Student: A phenylalanine on one of this target's helices meets side chains from two helices of the binder. The target is an unannotated protein from an Actinomycetes bacterium, possibly just one domain of it, and the design is a 71-residue minibinder.

Target: MFVTSVDVHNLSAISEVRSVLEIQAAGLAAQRANAQDQIITNALIAEIDAIKGELNMAKLIGLDQRIHRHIYRATHNHFLETSLEQYYGHALRIWFMALNRVEDLSEAIIEHRALLIAIRDNKVEAAEKAMRDHMEGFEASIRKSF

Starting binder: SRPSLQERMEFFQQIVDNADPEERADVLNFLRHVIGFLEELLASGKYSEGEREEIRELIAFVESLVERLRR

Structure prediction before any mutation:
Amino acid sequence: MFVTSVDVHNLSAISEVRSVLEIQAAGLAAQRANAQDQIITNALIAEIDAIKGELNMAKLIGLDQRIHRHIYRATHNHFLETSLEQYYGHALRIWFMALNRVEDLSEAIIEHRALLIAIRDNKVEAAEKAMRDHMEGFEASIRKSF
Amino acid sequence: SRPSLQERMEFFQQIVDNADPEERADVLNFLRHVIGFLEELLASGKYSEGEREEIRELIAFVESLVERLRR
Repeated sequence: MFVTSVDVHNLSAISEVRSVLEIQAAGLAAQRANAQDQIITNALIAEIDAIKGELNMAKLIGLDQRIHRHIYRATHNHFLETSLEQYYGHALRIWFMALNRVEDLSEAIIEHRALLIAIRDNKVEAAEKAMRDHMEGFEASIRKSF
Repeated sequence: SRPSLQERMEFFQQIVDNADPEERADVLNFLRHVIGFLEELLASGKYSEGEREEIRELIAFVESLVERLRR
């Protein structure tokens, strides 16, 4: 199809930068989320808990985007938020090109539950670890797809 | 395995057809990223003319879906 081995390499290189920033964002969100942020955190956890058996890809795509935007906003660092929004756009491209099954997106969304709980509970190291594990899984998934 | 052109078009069609009003903005954002990526592939110069024709067809299709959602 359209993605070459060179394109996969370039997208993987972008993901390396994204991984560092995402892990930092998870930790900062856990450190800096205010009471208003945590209302949104709890609402997102509830949405994740409600997706069992969800087959509507539009709902899953929307939820994944809202989870990531929330985490970036909760860092309260505009430059980090803006940078990660750009890198997240590249992740959407990779996800679409490599993994486009509803089950894979659903599983990735469920992985964010532990991260959001760590953010809710202000557990910086747990949030960083949850994000690191997620990003490592994402990188492994890219390599398997190509 | 890599999806065919028609499989990719059906994938996007189903996402748009199943989008409720509250998902519309998020689906639009996703589709715009897809178009941007496809345009980068087209501009890269790495693809055969046949592959470029398929990329253009997919871009046109996704653009039509974006227009439907903006209404």

Tutor: That is the target's Phe96. All the structures and outcomes we discuss are computed, not measured. Mutations are always in the binder, and the residues they touch are the target's. Each variant is compared with the parent, the best design so far.

Student: The binder's Glu23, in helix 2, rests against Ala58 and Lys59. Its loop residue Tyr47 touches Phe2 and hydrogen-bonds to that backbone and to Asp7. Will the target be bound less tightly after Glu23Ile and Tyr47Leu?

Tutor: Yes, less tightly, the prediction says, and no reliable pose emerges. Both replacements remove polar groups, but either could be responsible.

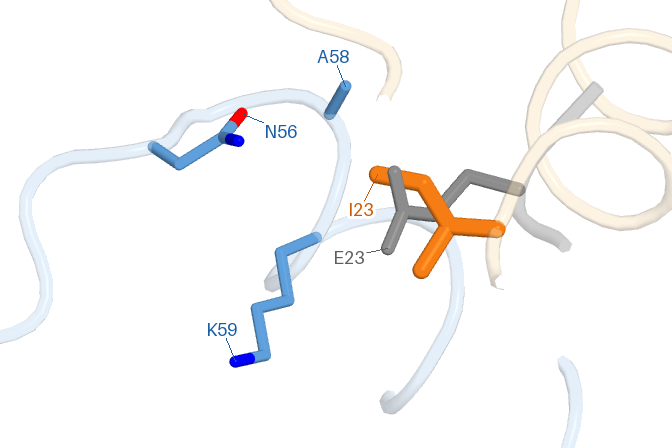
Glu23Ile near the target's Asn56, Ala58 and Lys59, with the old side chain gray, the new one orange and target residues blue. These views use one predicted model apiece and draw its polar contacts as dashes; the text follows the consensus of the predictions, so the two can differ.

Student: In helix 2, Leu38 grazes Met97 and Leu41 contacts Phe2. Good or bad for binding: Leu38Ile with Leu41Phe?

Tutor: Bad, as modelled, with the binder's placement uncertain. Different branching or a bulkier ring might fit poorly here.

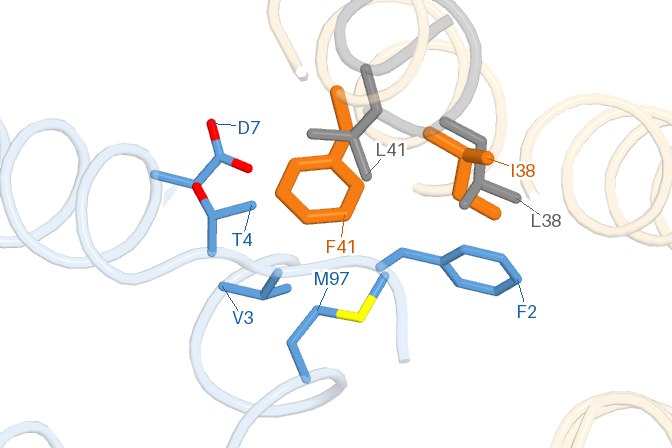
Leu38Ile and Leu41Phe overlaid on the parent's pose, near the target's Phe2, Val3 and Met97.

Student: Asn18, in helix 1, hydrogen-bonds to Asn56 through its backbone. Is complex formation favoured or disfavoured by Asn18Gly?

Tutor: Favoured, in the prediction, so this becomes the parent. The backbone bond survives without a side chain. Glycine may ease the turn out of the helix, though the contacts don't explain the gain.

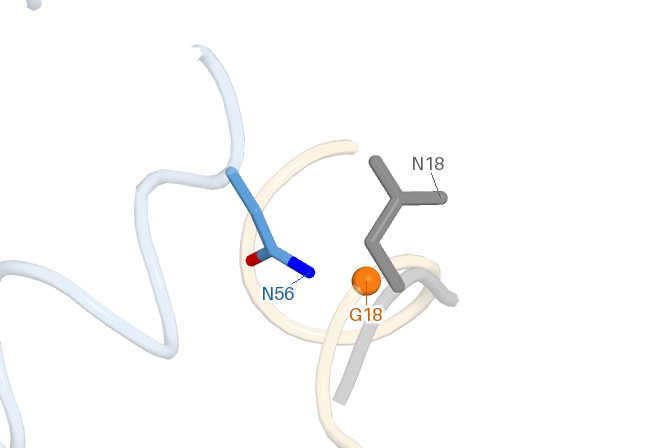
Asn18Gly beside the target's Asn56.

Student: Phe11, in helix 1, now touches Met57, Trp95 and Leu99. In helix 2, Asn29 hydrogen-bonds to Gln65, and Phe37 lies against Arg93, Phe96 and Met97. Will binding be looser after Phe11Gln, Asn29Phe and Phe37Leu?

Tutor: No, it is predicted to be tighter, and all three carry forward. Gln11 only brushes Asn100, Phe29 covers Tyr88, Gly89 and Leu92, and Leu37 keeps the old partners. The binder's His33 also gains a hydrogen bond to Arg93. Helix 2 may sit better, but no single mutation can take the credit.

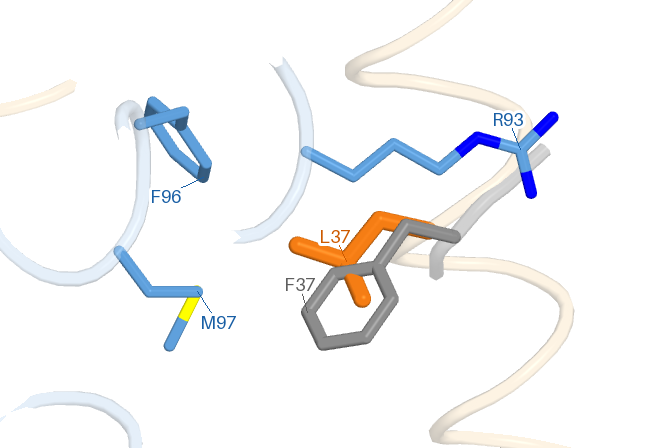
Phe37Leu among the target's Arg93, Phe96 and Met97.

Student: In this parent, Glu23 touches Ala58 and forms a salt bridge with Lys59. Is Glu23Leu good or bad for binding?

Tutor: Very bad, by the prediction, and no dependable pose remains. This mutation stands alone, so the position matters. Leucine cannot pair with lysine's positive charge, which is the likely cost.

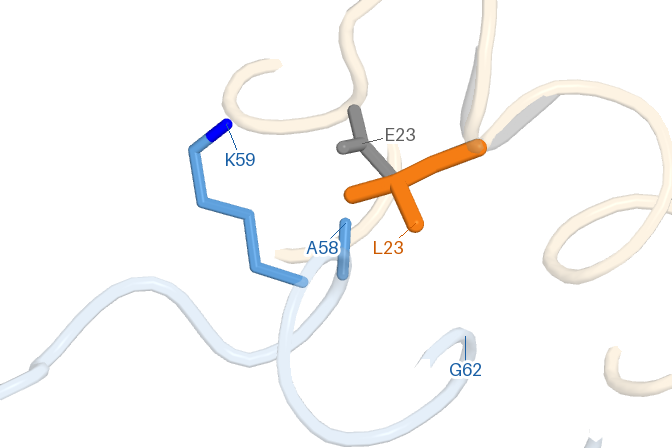
Glu23Leu overlaid on the parent's pose, near the target's Ala58, Lys59 and Gly62.

Student: Glu23 pairs with Lys59, Leu37 contacts Arg93, Phe96 and Met97, and loop residue Lys46 just reaches Asp7. Do Glu23Lys, Leu37Phe and Lys46Arg favour or disfavour the complex?

Tutor: They strongly disfavour it in the model, which cannot place the binder with confidence. Lys23 would plausibly repel Lys59, though the other mutations may contribute.

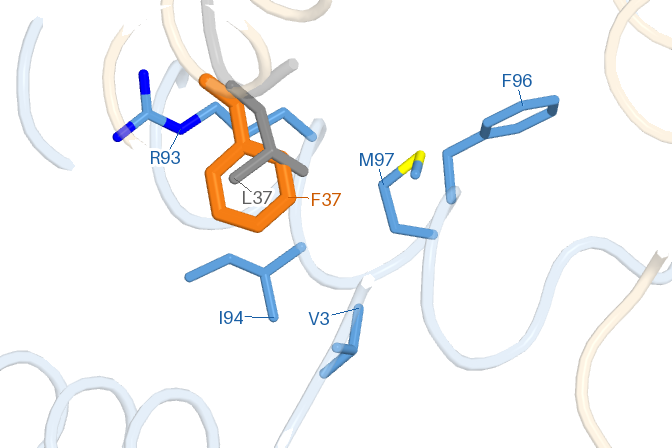
Leu37Phe near the target's Val3, Arg93, Phe96 and Met97.

Student: Besides Glu23 at Lys59, loop residue Ala19 grazes Ala58, while Asp26 in helix 2 touches Gly62 and Gln65 and pairs with Arg69. Will the target be held less tightly after Ala19Met, Glu23Met and Asp26Asn?

Tutor: Yes, far less tightly is the prediction, with no trustworthy pose. Two acids facing positive residues are neutralised together, which may explain it.

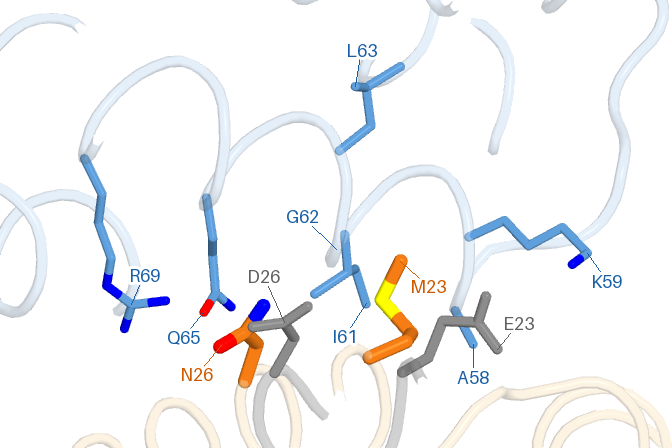
Glu23Met and Asp26Asn overlaid on the parent's pose, near the target's Lys59, Gln65 and Arg69.

Student: Phe12, in helix 1, leans on Phe96. His33, in helix 2, touches and hydrogen-bonds to Gly89 and Arg93. Good or bad: Phe12Met with His33Gln?

Tutor: Good for predicted binding, and both join the parent. Met12 still meets Phe96. Gln33 keeps the Arg93 hydrogen bond and touches Gly89 and Leu92, while Leu37 comes away from Phe96. Flexible side chains may fit better than rings here, but their effects aren't separated.

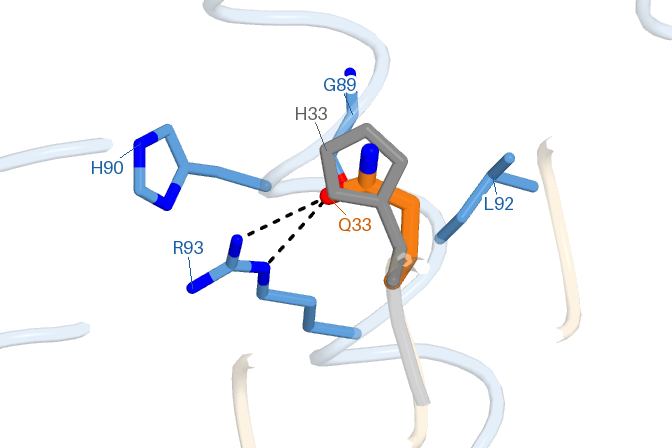
His33Gln among the target's Gly89, His90, Leu92 and Arg93.

Student: Glu22, in helix 2, has no lasting contact with the target. Is complex formation favoured or disfavoured by Glu22Arg?

Tutor: Neither; predicted formation is essentially unaffected, so the parent stays. Arg22 forms a salt bridge with the target's Glu47 but also approaches the positive Arg66. Attraction and repulsion may cancel.

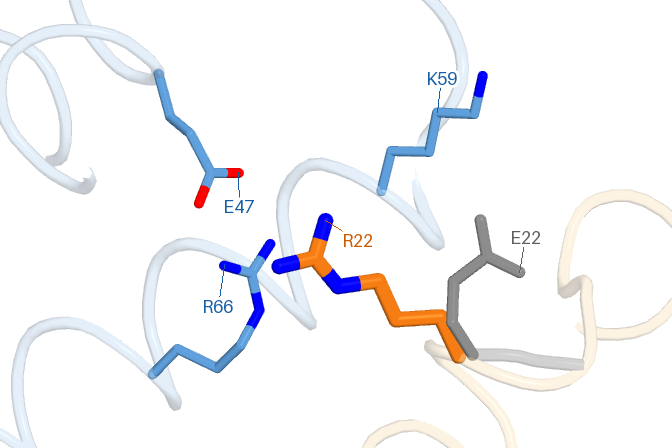
Glu22Arg near the target's Glu47, Lys59 and Arg66.

Student: Glu40, in the same helix, forms a salt bridge with Arg93. Will binding weaken if Glu40Asp accompanies Glu22Arg?

Tutor: No, it is expected to be about equally tight, and neither is kept. Arg22 has the same neighbours as before, and Asp40 still reaches Arg93, so the shorter acid seems sufficient.

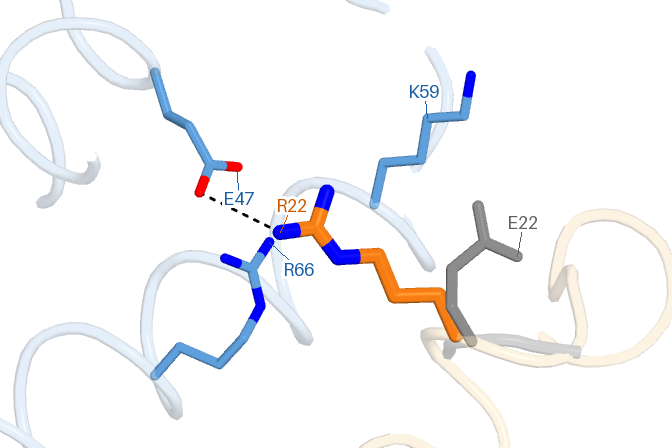
Glu22Arg, here combined with Glu40Asp, near the target's Glu47, Lys59 and Arg66.

Student: Ile15, in helix 1, nestles against Met57, Ala58 and Ile61. Is Ile15Met good or bad for binding?

Tutor: Bad, according to the model. Methionine touches the same residues, but distant contacts shift: the binder's Tyr47 loses Val3 and its bond to the Ser5 backbone, while its Arg2 and Arg8 gain contacts. Compact, branched isoleucine may seat the binder better.

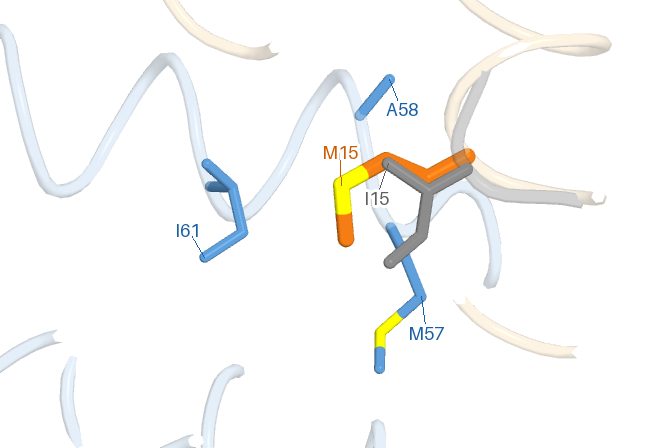
Ile15Met against the target's Met57, Ala58 and Ile61.

Student: Phe29 covers Tyr88, Gly89 and Leu92, and Ile55 in helix 3 contacts Phe2 and Val3. Do Phe29Asn and Ile55Met favour or disfavour the complex?

Tutor: Neither, as computed, so the parent stands. Asn29 regains its hydrogen bond to Gln65, and Met55 has no consistent partner. That bond may offset the lost packing, and the ring at 29 looks dispensable.

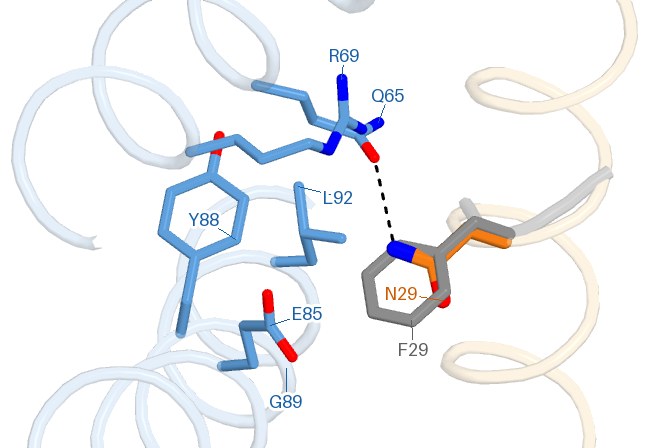
Phe29Asn near the target's Gln65, Tyr88, Gly89 and Leu92.

Student: Asp26 pairs with Arg69 and bonds to Gln65 through its backbone, while Glu22 and helix 3's Val66 make no regular contact. Will the target be bound less tightly after Glu22Arg, Asp26Gly and Val66Ile?

Tutor: No, about equally tightly in the prediction, and none is retained. Gly26 keeps the backbone bond, Arg22 and Ile66 find no stable partners, and the binder's Phe29 now touches Gln65. The Arg69 salt bridge appears expendable, at least in this combination.

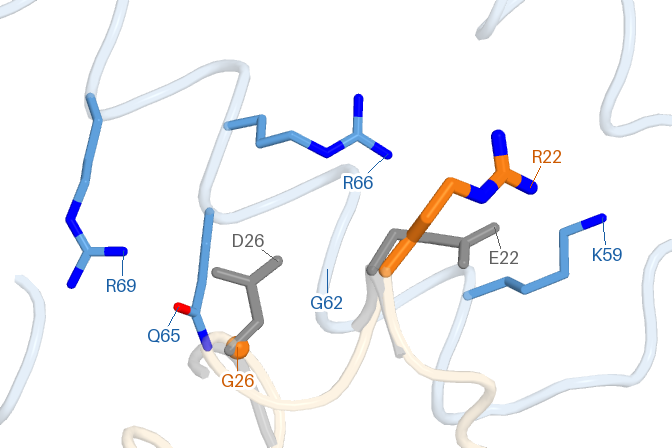
Asp26Gly and Glu22Arg near the target's Gly62, Gln65, Arg66 and Arg69.

Student: Glu23 still pairs with Lys59, and Leu38 now contacts Phe2. Good or bad for binding: Glu23Tyr with Leu38Val?

Tutor: Bad, the model says. Tyr23 lies against Ala58 and Lys59 without a salt bridge, and the shorter Val38 loses Phe2. The binder's Lys46 also loses its pairing with Asp7. Any of these could contribute.

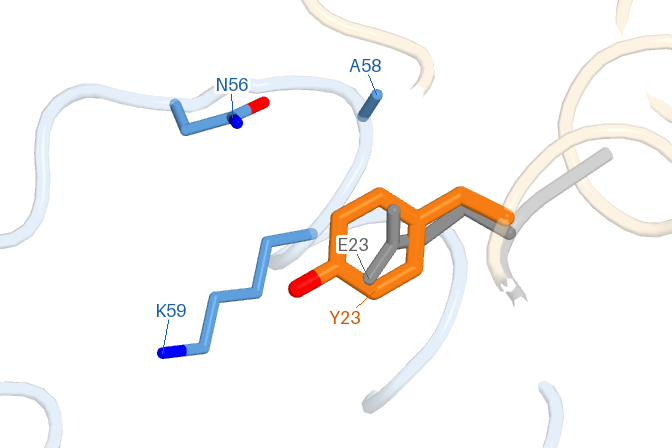
Glu23Tyr beside the target's Asn56, Ala58 and Lys59.

Student: Glu23 touches Ala58 and Lys59, Val34 in helix 2 meets Phe96, and Tyr47 rests on Val3 and hydrogen-bonds to Ser5. Is the complex favoured or disfavoured by Glu23Asp, Val34Ile and Tyr47Ala?

Tutor: Disfavoured, as predicted. Asp23 keeps the salt bridge but loses Ala58, Ile34 still meets Phe96, and Ala47 lets go of the target. New salt bridges from the binder's Glu22 to Lys59 and Asp26 to Arg66 don't make up the difference. Glutamate's reach or tyrosine's grip may be what is missing.

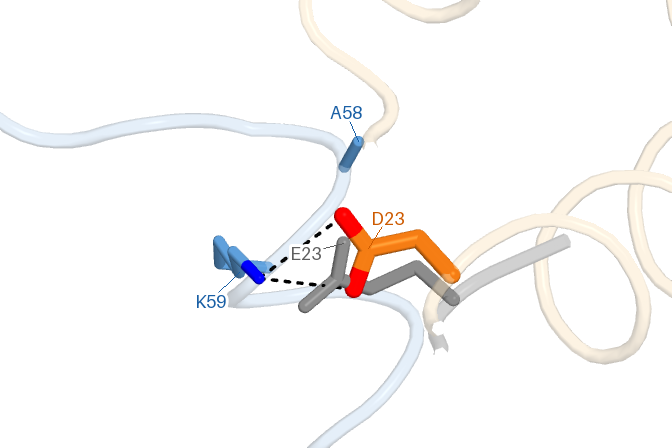
Glu23Asp beside the target's Ala58 and Lys59.

Student: Arg8, in helix 1, lies along Phe96 and hydrogen-bonds to its backbone. Phe30, in helix 2, sits among Ile61, Leu92, Trp95 and Phe96. Will binding be looser after Arg8Val and Phe30His?

Tutor: Yes, much looser in the prediction, with no convincing pose. Valine's side chain cannot make that hydrogen bond, and polar histidine probably suits those greasy surroundings poorly. Their shares are unknown.

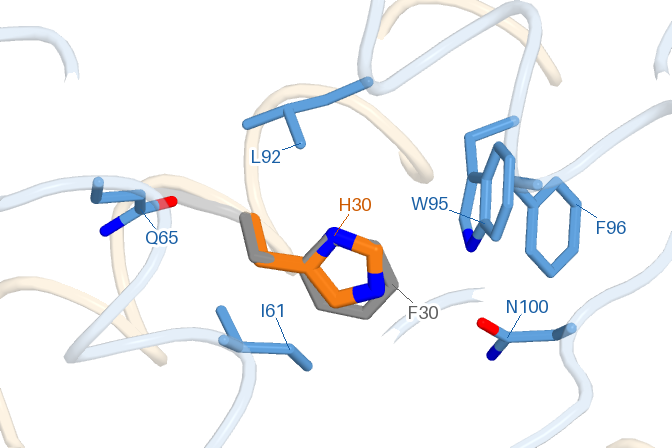
Phe30His among the target's Ile61, Leu92, Trp95 and Phe96.

Student: In helix 2, Val27 touches Ala58, and Leu37 contacts Arg93 and Met97. Good or bad: Val27Met with Leu37Phe?

Tutor: Very bad for predicted binding, and the pose is unresolved. Both add bulk, so crowding is plausible. The starting design accommodated Phe37, however, so that ring may not be the cause.

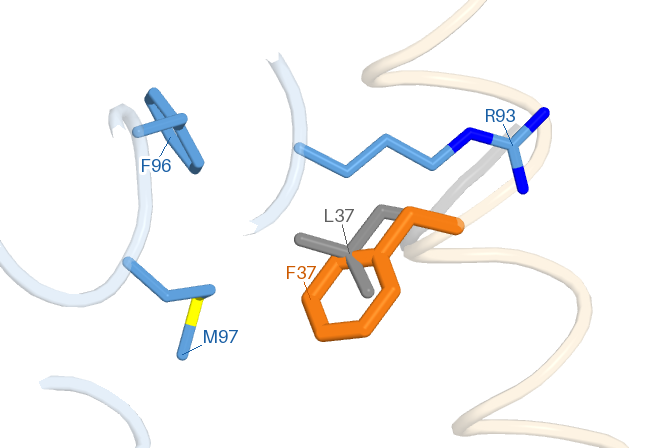
Leu37Phe overlaid on the parent's pose, near the target's Arg93, Phe96 and Met97.

Student: Which design comes out best overall?

Tutor: The one carrying Phe11Gln, Phe12Met, Asn18Gly, Asn29Phe, His33Gln and Phe37Leu. It is predicted to bind far better than the start, with a confidently modelled interface.

Final binder: SRPSLQERMEQMQQIVDGADPEERADVLFFLRQVIGLLEELLASGKYSEGEREEIRELIAFVESLVERLRR

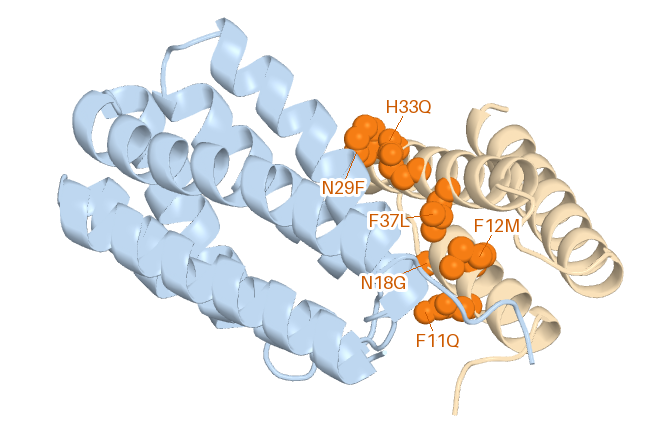
The final complex, with the target pale blue, the binder pale orange and side chains that differ from the start as orange spheres.

Student: So what does this target want from a binder?

Tutor: The predictions favour a nonpolar centre, with the binder's Met12, Phe30 and Val34 around the target's Phe96, and Arg8 bonding to its backbone. Nearby, they favour branched Ile15 and small Val27 at Ala58, and glycine at 18. The clearest charge preference is for Glu23 opposite Lys59: every variant replacing it fares worse, though only leucine is tried alone.

Around the target's Arg93, they favour Gln33, Leu37 and either acid at 40. Its N-terminal loop is held by the binder's Leu38 and Tyr47, whose replacements fare worse, always alongside other mutations. Binder positions 22, 26, 29 and 55 look more forgiving.

The predictions argue against losing the acid at 23, placing methionine at 15, stripping the polar and greasy contacts around Phe96 together, or enlarging 27 and 37 at once. Nor does an added salt bridge guarantee a predicted gain, especially with a like charge beside it.